# Filling a Greasy Groove with a Charged Rim: A Minibinder Against a HEAT Repeat Domain

The target is a HEAT repeat domain-containing protein from *Micromonospora*. HEAT repeats are pairs of helices that stack into an extended scaffold. The site poses a mixed chemical problem: target residues L15, L16, L27, L40, W43 and L44 offer a greasy surface, while D11, E26, E30 and E34 surround it with negative charge, and H19 and H23 add polar, aromatic edges. A binder must cover the first without mishandling the second.

Target sequence: MRRHDPQAKEDGFHLLLPHAADHIDELIAEFAHERHDHGLRCWLLELIGEARSPQALPVLTEQLHSGDESLRSGAAKGLEQLDIKQARQELWKARASGLID

Starting binder, 72 residues: QEEESKDELLKEFLEFAAEVAEIADSDDPDASTIAFEFLLAFLKMLSSGVPDRKELRRFKRRFRRKVKKAKQ

A model of the two together, with the target as the first chain:
């Protein structure tokens, strides 16, 4: 009944990972279009964070406020990896309000 | 048609994805962009489950055609 293979998904993610920075706008667009598959959204957000691109600041900041704990966690990790003033400010606000910890 | 072994189809799918990933790492920006788009499609297909033989053949054919056209 289920045809999903968790290891295959992990292998697919790792194939994309080295290329994330060069294609950040495509990743952001795909995340914005995918509204139903939460697992895929988490993977896309993680790829976006691994890109370490300032272009990702808006989407990472937005997902800090997600109702989904996995997306909030991925956003926080991505903002930590980005490590620019604006990202640090957003992390501080989110921690002060209890959204993450 | 007949159901293929999921393990055999998955292995073939991942081997093809590795081939595509090598092209994504190339210095040719057109081929690299095409390869990345196909890796994204690949990830999305994995989220939906392992493709059947027909889907895999179409996916491979489309990729190779696009890369060939970009190099002309």
């Amino acid at each position: 009944m289920r045809r999903h293979d968790p290891q295959a998904k992990e292998d697919g993610f790792h194939l994309l990972l080295p290329h994330a920075a060069d294609h950040i706008d495509e990743l952001i667009a795909e995340f914005a279009h995918e509204r139903h598959d939460h697992g895929l959204r988490c993977w896309l957000l993680e790829l976006i964070g691994e890109a370490r691109s300032p272009q990702a600041l808006p989407v990472l900041t937005e997902q800090l406020h997600s109702g989904d704990e996995s997306l909030r966690s991925g956003a926080a990790k991505g903002l930590e990896q980005l490590d620019i003033k604006q990202a640090r400010q957003e992390l501080w606000k989110a921690r002060a309000s209890g959204l993450i910890d | 048609q007949e159901e293929e072994s999921k393990d055999e189809l998955l292995k073939e799918f991942l081997e093809f994805a590795a081939e595509v990933a090598e092209i994504a790492d190339s210095d040719d920006p057109d081929a690299s962009t095409i390869a990345f788009e196909f890796l994204l499609a690949f990830l999305k297909m994995l989220s939906s489950g392992v493709p059947d033989r027909k889907e895999l053949r179409r996916f491979k054919r489309r990729f190779r055609r696009k890369v060939k056209k970009a190099k002309q």

The starting binder addressed the site with two helices. On helix 2, F36 lay against target L16, H19, H23, E26 and L27, L43 met L16, L40 and W43, and K44 paired with E30. Helix 1 added L10 against A8 and A24 against H19. Structures here are computed, not measured, and every reported effect rests on an interface score from a structure prediction model.

## 1. Mutant L14F/F36R/L43Y/L46W

This mutant changed one helix 1 residue, L14, and three on helix 2. It was expected to be a weaker binder, so the template stayed as it was. In the template, F36 and L43 covered the greasy surface and L46 sat on A8 and K9. The model found no reliable placement for the mutant, so no new contacts can be read. Putting a charged arginine where F36 met leucines probably contributed, though four edits came together.

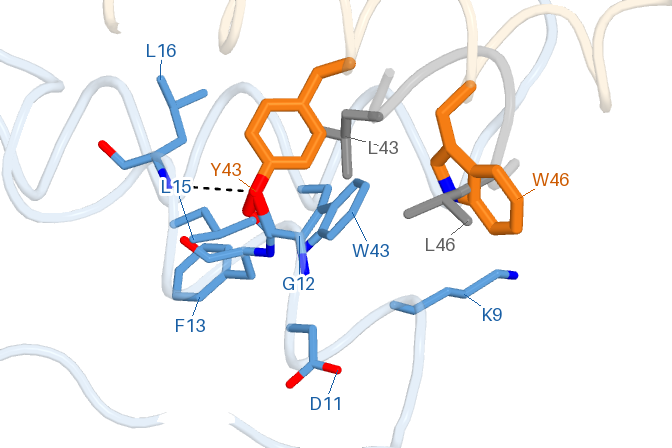
Edits L43Y and L46W near target K9, G12, L16 and W43, with the old side chains gray, the new ones orange and the target's residues blue. Dashes in these pictures mark polar contacts in a single prediction; a bond that most other predictions lack is treated as absent in the text.

## 2. Mutant L10E/I23V/T33S

Two edits fell on helix 1 and one, T33S, on helix 2. In silico the mutant performed about as well as the template, which was kept. E10 still rested against A8 but now lay near D5, a like charge. V23, like I23, had no steady partner, and S33 touched H23 and E26 only lightly. E37 no longer crowded E26. The new repulsion at D5 may have offset that relief.

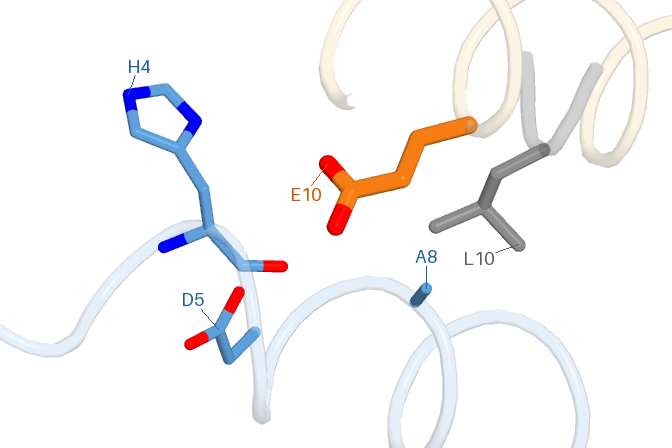
Edit L10E beside target H4, D5 and A8.

## 3. Mutant A21S/S48N

A21S lay on helix 1 and S48N near the end of helix 2. The pair was expected to make no real difference, and the template was retained. S21 gained a hydrogen bond to H19, where A21 had only grazed L15 and H19. At 48, a faint contact with H4 gave way to equally faint ones with R2 and D37. A polar group at a surface can also bond to water, which may be why the new bond counted for little.

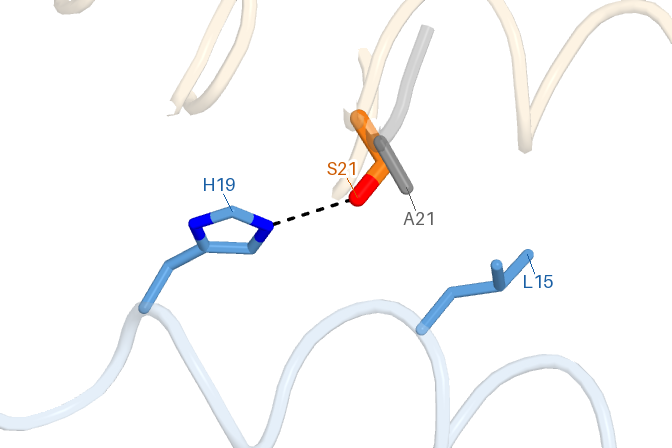
Edit A21S beside target L15 and H19.

## 4. Mutant A24I/L43F/L46V/S48K

One edit was on helix 1 and three were on helix 2. The mutant outperformed the template in silico and replaced it. I24 kept the contact with H19. F43 moved from L16, L40 and W43 to A8, G12 and L15, while V46 kept only a light touch on A8. K48 formed a salt bridge with E34, and the unedited L40 also reached L27. Pairing a positive charge with the acidic rim plausibly helped, but the four edits cannot be separated.

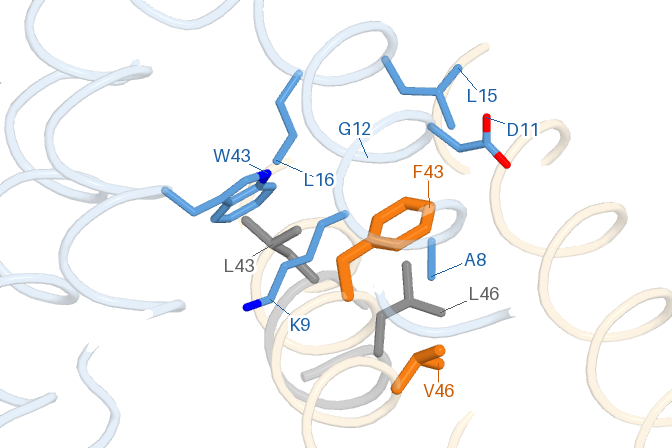
Edits L43F and L46V near target A8, K9, G12, L15 and W43.

## 5. Mutant L39Q

This single edit sat on the face of helix 2 turned toward L16. It was expected to leave binding about unchanged, and the template stayed. Both L39 and Q39 rested against L16. Glutamine is polar but similar in length to leucine, which may be why it could keep the contact.

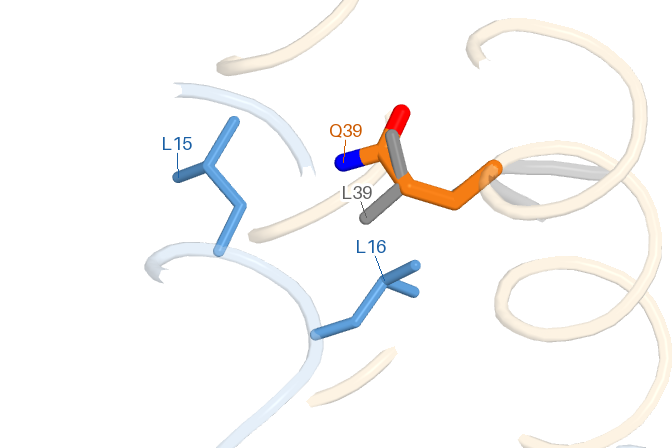
Edit L39Q beside target L15 and L16.

## 6. Mutant L39D/L40K

These neighboring helix 2 edits replaced two leucines with charged residues. The mutant was expected to be a far weaker binder and was dropped. In the template, L39 met L16, while L40 met L27, E30 and W43. The model could no longer place the binder dependably. Burying charge against leucine and tryptophan is costly, a likely reason for the drop, though the edits were not tested apart.

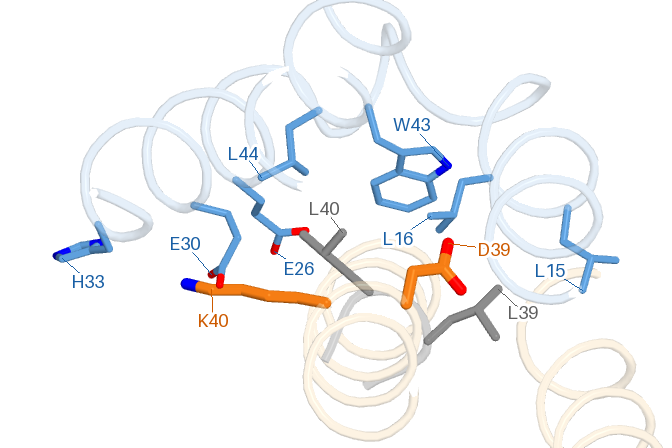
Edits L39D and L40K, laid onto the earlier design's pose, near target L16, E30, W43 and L44.

## 7. Mutant L14K/F36W/L40Y/K48V

L14K was on helix 1 and the other three edits on helix 2. The mutant underperformed in silico, and the template was kept. Yet many contacts looked favorable: K14 formed a salt bridge with D11, W36 kept most of F36's neighbors and hydrogen-bonded to E26, and Y40 hydrogen-bonded to E30 while touching L16, L27 and L44. V48 lost the salt bridge with E34 and only skimmed R3 and H4. On balance, the contacts do not explain the result.

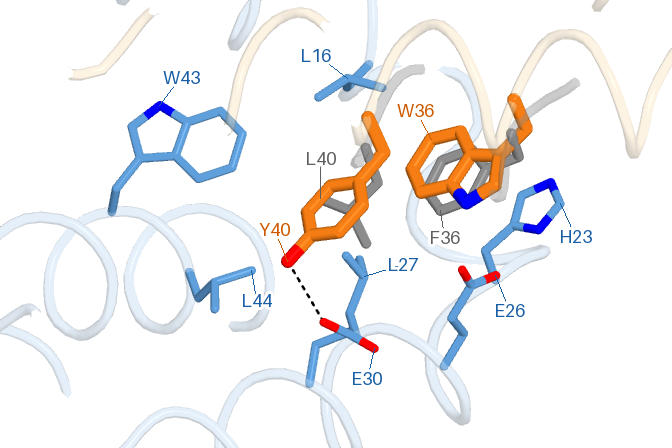
Edits F36W and L40Y near target L16, H23, E26, L27 and E30.

## 8. Mutant S47V

This lone edit sat late on helix 2. It was expected to help, and the mutant became the new template. S47 had rested against K9, whereas V47 met L40 and W43. Around it, binder L40 gained target L16, and F43 gained F13 and L16 but gave up L15. Exchanging a small polar side chain for a greasy one beside leucine and tryptophan is a sensible explanation, and here the effect belongs to one edit.

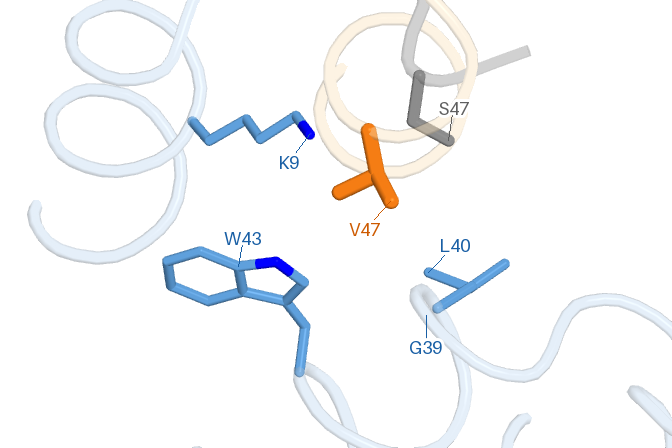
Edit S47V near target K9, G39, L40 and W43.

## 9. Mutant V50A/E55R

V50 lay in the loop after helix 2 and E55 on helix 3. The mutant was expected to bind about as well as the template, which was retained. The backbone of V50 had hydrogen-bonded to the backbone of R3, and E55 had formed a salt bridge with R2. Neither A50 nor R55 held a steady contact. These links near the start of the target chain seem to have contributed little.

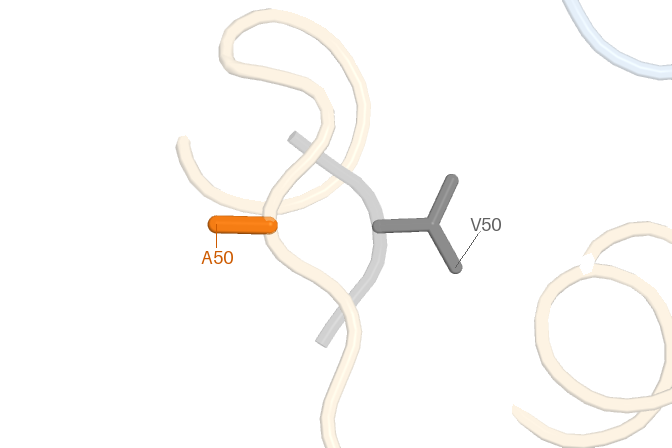
Edit V50A, with the old binder laid onto the new pose and no target residue close enough to be drawn.

## 10. Mutant I24S/K44M

One edit was on helix 1, the other on helix 2. The mutant was expected to hurt binding, so the template did not change. S24 only grazed H19, which I24 had covered more fully. M44 still lay against E30 and L40, but without a charge it could not keep K44's salt bridge with E30. That loss is a plausible cause, though the smaller residue at 24 may share the blame.

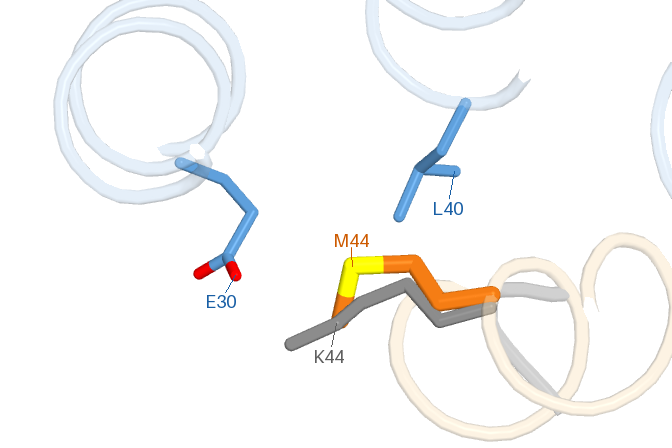
Edit K44M beside target E30 and L40.

## 11. Mutant L14I/F42V

L14I was on helix 1 and F42V on helix 2. The mutant outperformed the template in silico and took its place. L14 had rested against D11, and I14 touched both D11 and A8. Position 42 had no steady target contact before or after. The added greasy contact with A8 may have helped, but an indirect effect of V42 cannot be excluded.

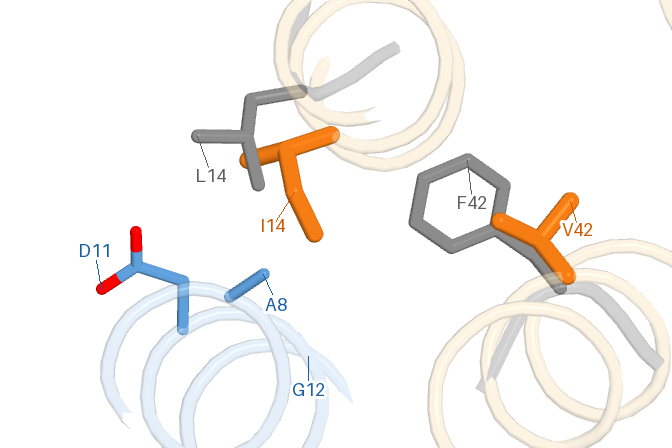
Edits L14I and F42V near target A8, D11 and G12.

## 12. Mutant L39V/K44H

Both edits lay on helix 2. The mutant was expected to be a far weaker binder, and the template was kept. L39 had covered L15 and L16, and K44 had paired with E30 while resting against L40. No trustworthy placement emerged for the mutant. Histidine carries a positive charge less readily than lysine, so a weaker pairing with E30 is one possible cause; the shorter V39 is another.

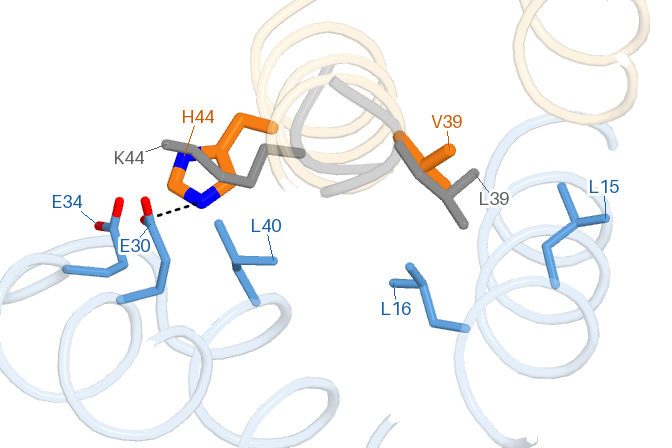
Edits L39V and K44H near target L15, L16, E30 and L40.

## 13. Mutant I14E/S32A/F36A

I14E changed helix 1, while S32A and F36A changed helix 2. The mutant underperformed by a wide margin in silico and was set aside. I14 had met A8 and D11, S32 had no steady partner, and F36 had covered L16, H19, H23, E26 and L27. The model lost a dependable placement. Alanine is far too small to replace phenylalanine across five residues, a likely contributor, although E14 would also have put a like charge near D11.

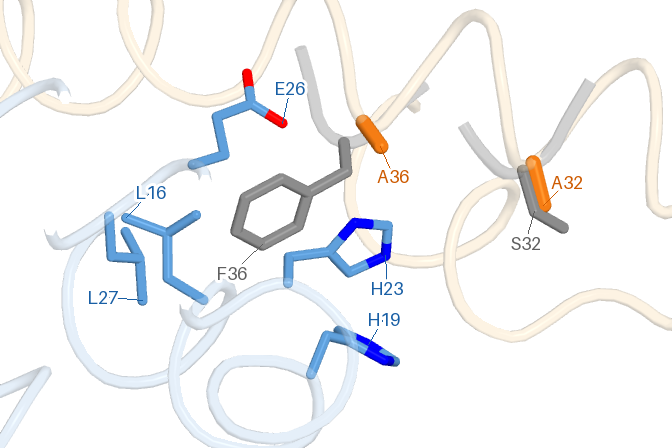
Edits S32A and F36A, laid onto the earlier design's pose, near target L16, H19, H23, E26 and L27.

## 14. Mutant L10F/A21Q/I24G

All three edits were on helix 1. The mutant was expected to be a far weaker binder, and the template stayed. F10 met D5 and A8 more fully than L10 had, and Q21 gained a hydrogen bond to H19. G24, however, lost I24's contact with H19. Glycine has no side chain to offer and tends to loosen helices, which may have outweighed the gains.

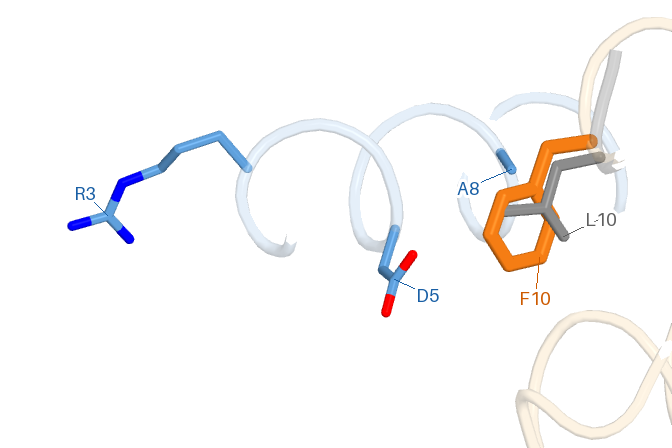
Edit L10F near target R3, D5 and A8.

## 15. Mutant A18K/F43I

A18K was on helix 1 and F43I on helix 2. The mutant was expected to help and became the template. K18 kept the contact with L15. I43 still met G12, L16 and W43 but gave up F13. Elsewhere, V46 lost K9, and K48 exchanged its salt bridge with E34 for contact with L40. With more contacts lost than gained, the interface does not account for the improvement.

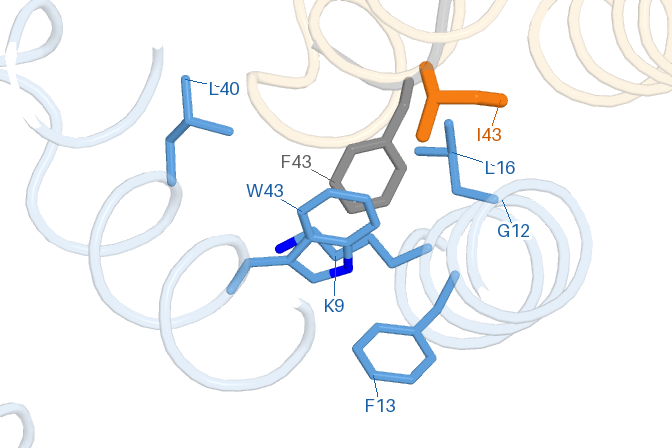
Edit F43I near target G12, F13, L16 and W43.

## 16. Mutant E8A/L10E/I43F

Two edits were on helix 1, and the third returned phenylalanine to position 43 on helix 2. The mutant was expected to be a stronger binder than the template and replaced it. Position 8 had no steady target contact either way. E10 rested against A8, where L10 had only brushed D5 and A8. F43 regained F13 alongside G12, L16 and W43, V46 regained K9, and K48 again paired with E34. The larger aromatic ring may explain the recovered F13 contact, but the gain belongs to the set.

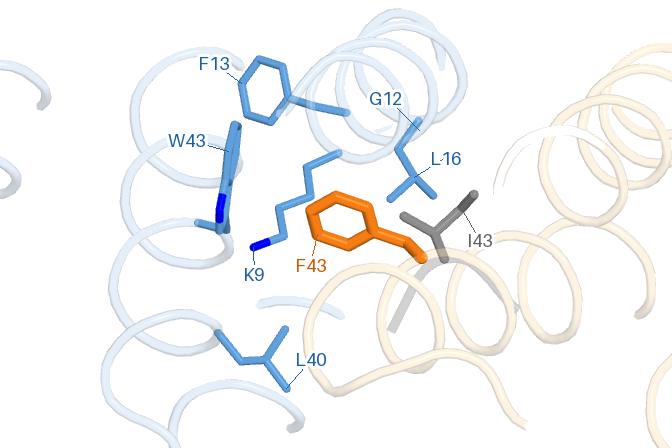
Edit I43F near target G12, F13, L16 and W43.

## 17. Mutant I24L/L39V/L40M/V46N

One helix 1 edit joined three on helix 2. The mutant was expected to hurt binding severely, and the template was kept. I24 had met H19, L39 had covered L15 and L16, L40 had met L16, L27 and E30, and V46 had rested on A8 and K9. None of these contacts could be read in the mutant, which had no dependable placement. Polar N46 and shorter V39 both suit greasy neighbors less well, but the culprit cannot be singled out.

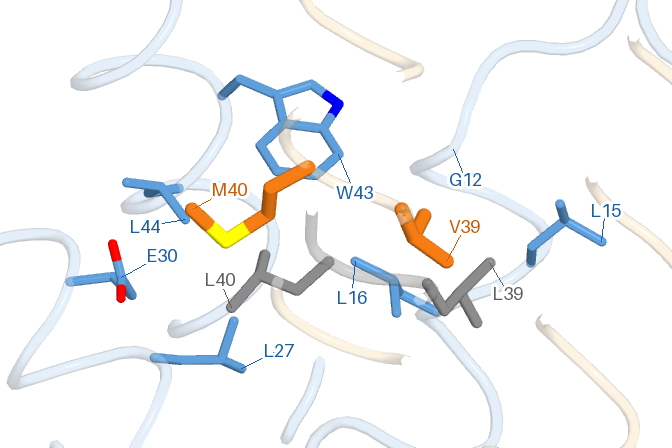
Edits L39V and L40M near target L15, L16, L27, E30 and W43.

## The final design

The best design was the mutant from section 16. Relative to the start it carried E8A/L10E/L14I/A18K/A24I/F42V/L43F/L46V/S47V/S48K, and it was expected to be a far stronger binder.

Final sequence: QEEESKDALEKEFIEFAKEVAEIIDSDDPDASTIAFEFLLAVFKMVVKGVPDRKELRRFKRRFRRKVKKAKQ

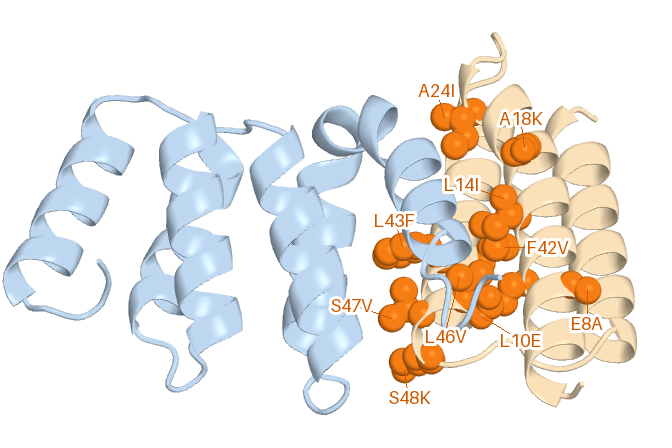
The whole final complex, with the target pale blue, the binder pale orange and the side chains that differ from the start shown as orange spheres.

## What this target wants from a binder

The predictions favor a greasy ridge on helix 2. Position 36 did best as phenylalanine; arginine, alanine and tryptophan all appeared in weaker mutants, though always with other edits. Leucine served well at 39 and 40. Glutamine alone was tolerated at 39, but valine there appeared in two severe failures and the charged pair D39/K40 in another. Position 43 accepted phenylalanine or isoleucine, depending on the background. Valine at 47, facing L40 and W43, is the clearest single gain.

On the rim, the predictions favor lysine at 44, facing E30; methionine and histidine there both came in losing sets. Lysine at 48 can pair with E34, but one improved mutant lacked that bridge, so it looks useful rather than essential.

Helix 1 favored isoleucine at 14 and 24, with serine and glycine at 24 both appearing in weaker mutants. Position 10 tolerated glutamate. What to avoid, on this evidence, is charge inside the greasy patch, undersized residues at 24 and 36, and trust in a new hydrogen bond or salt bridge as proof of a better design: several weaker mutants had one.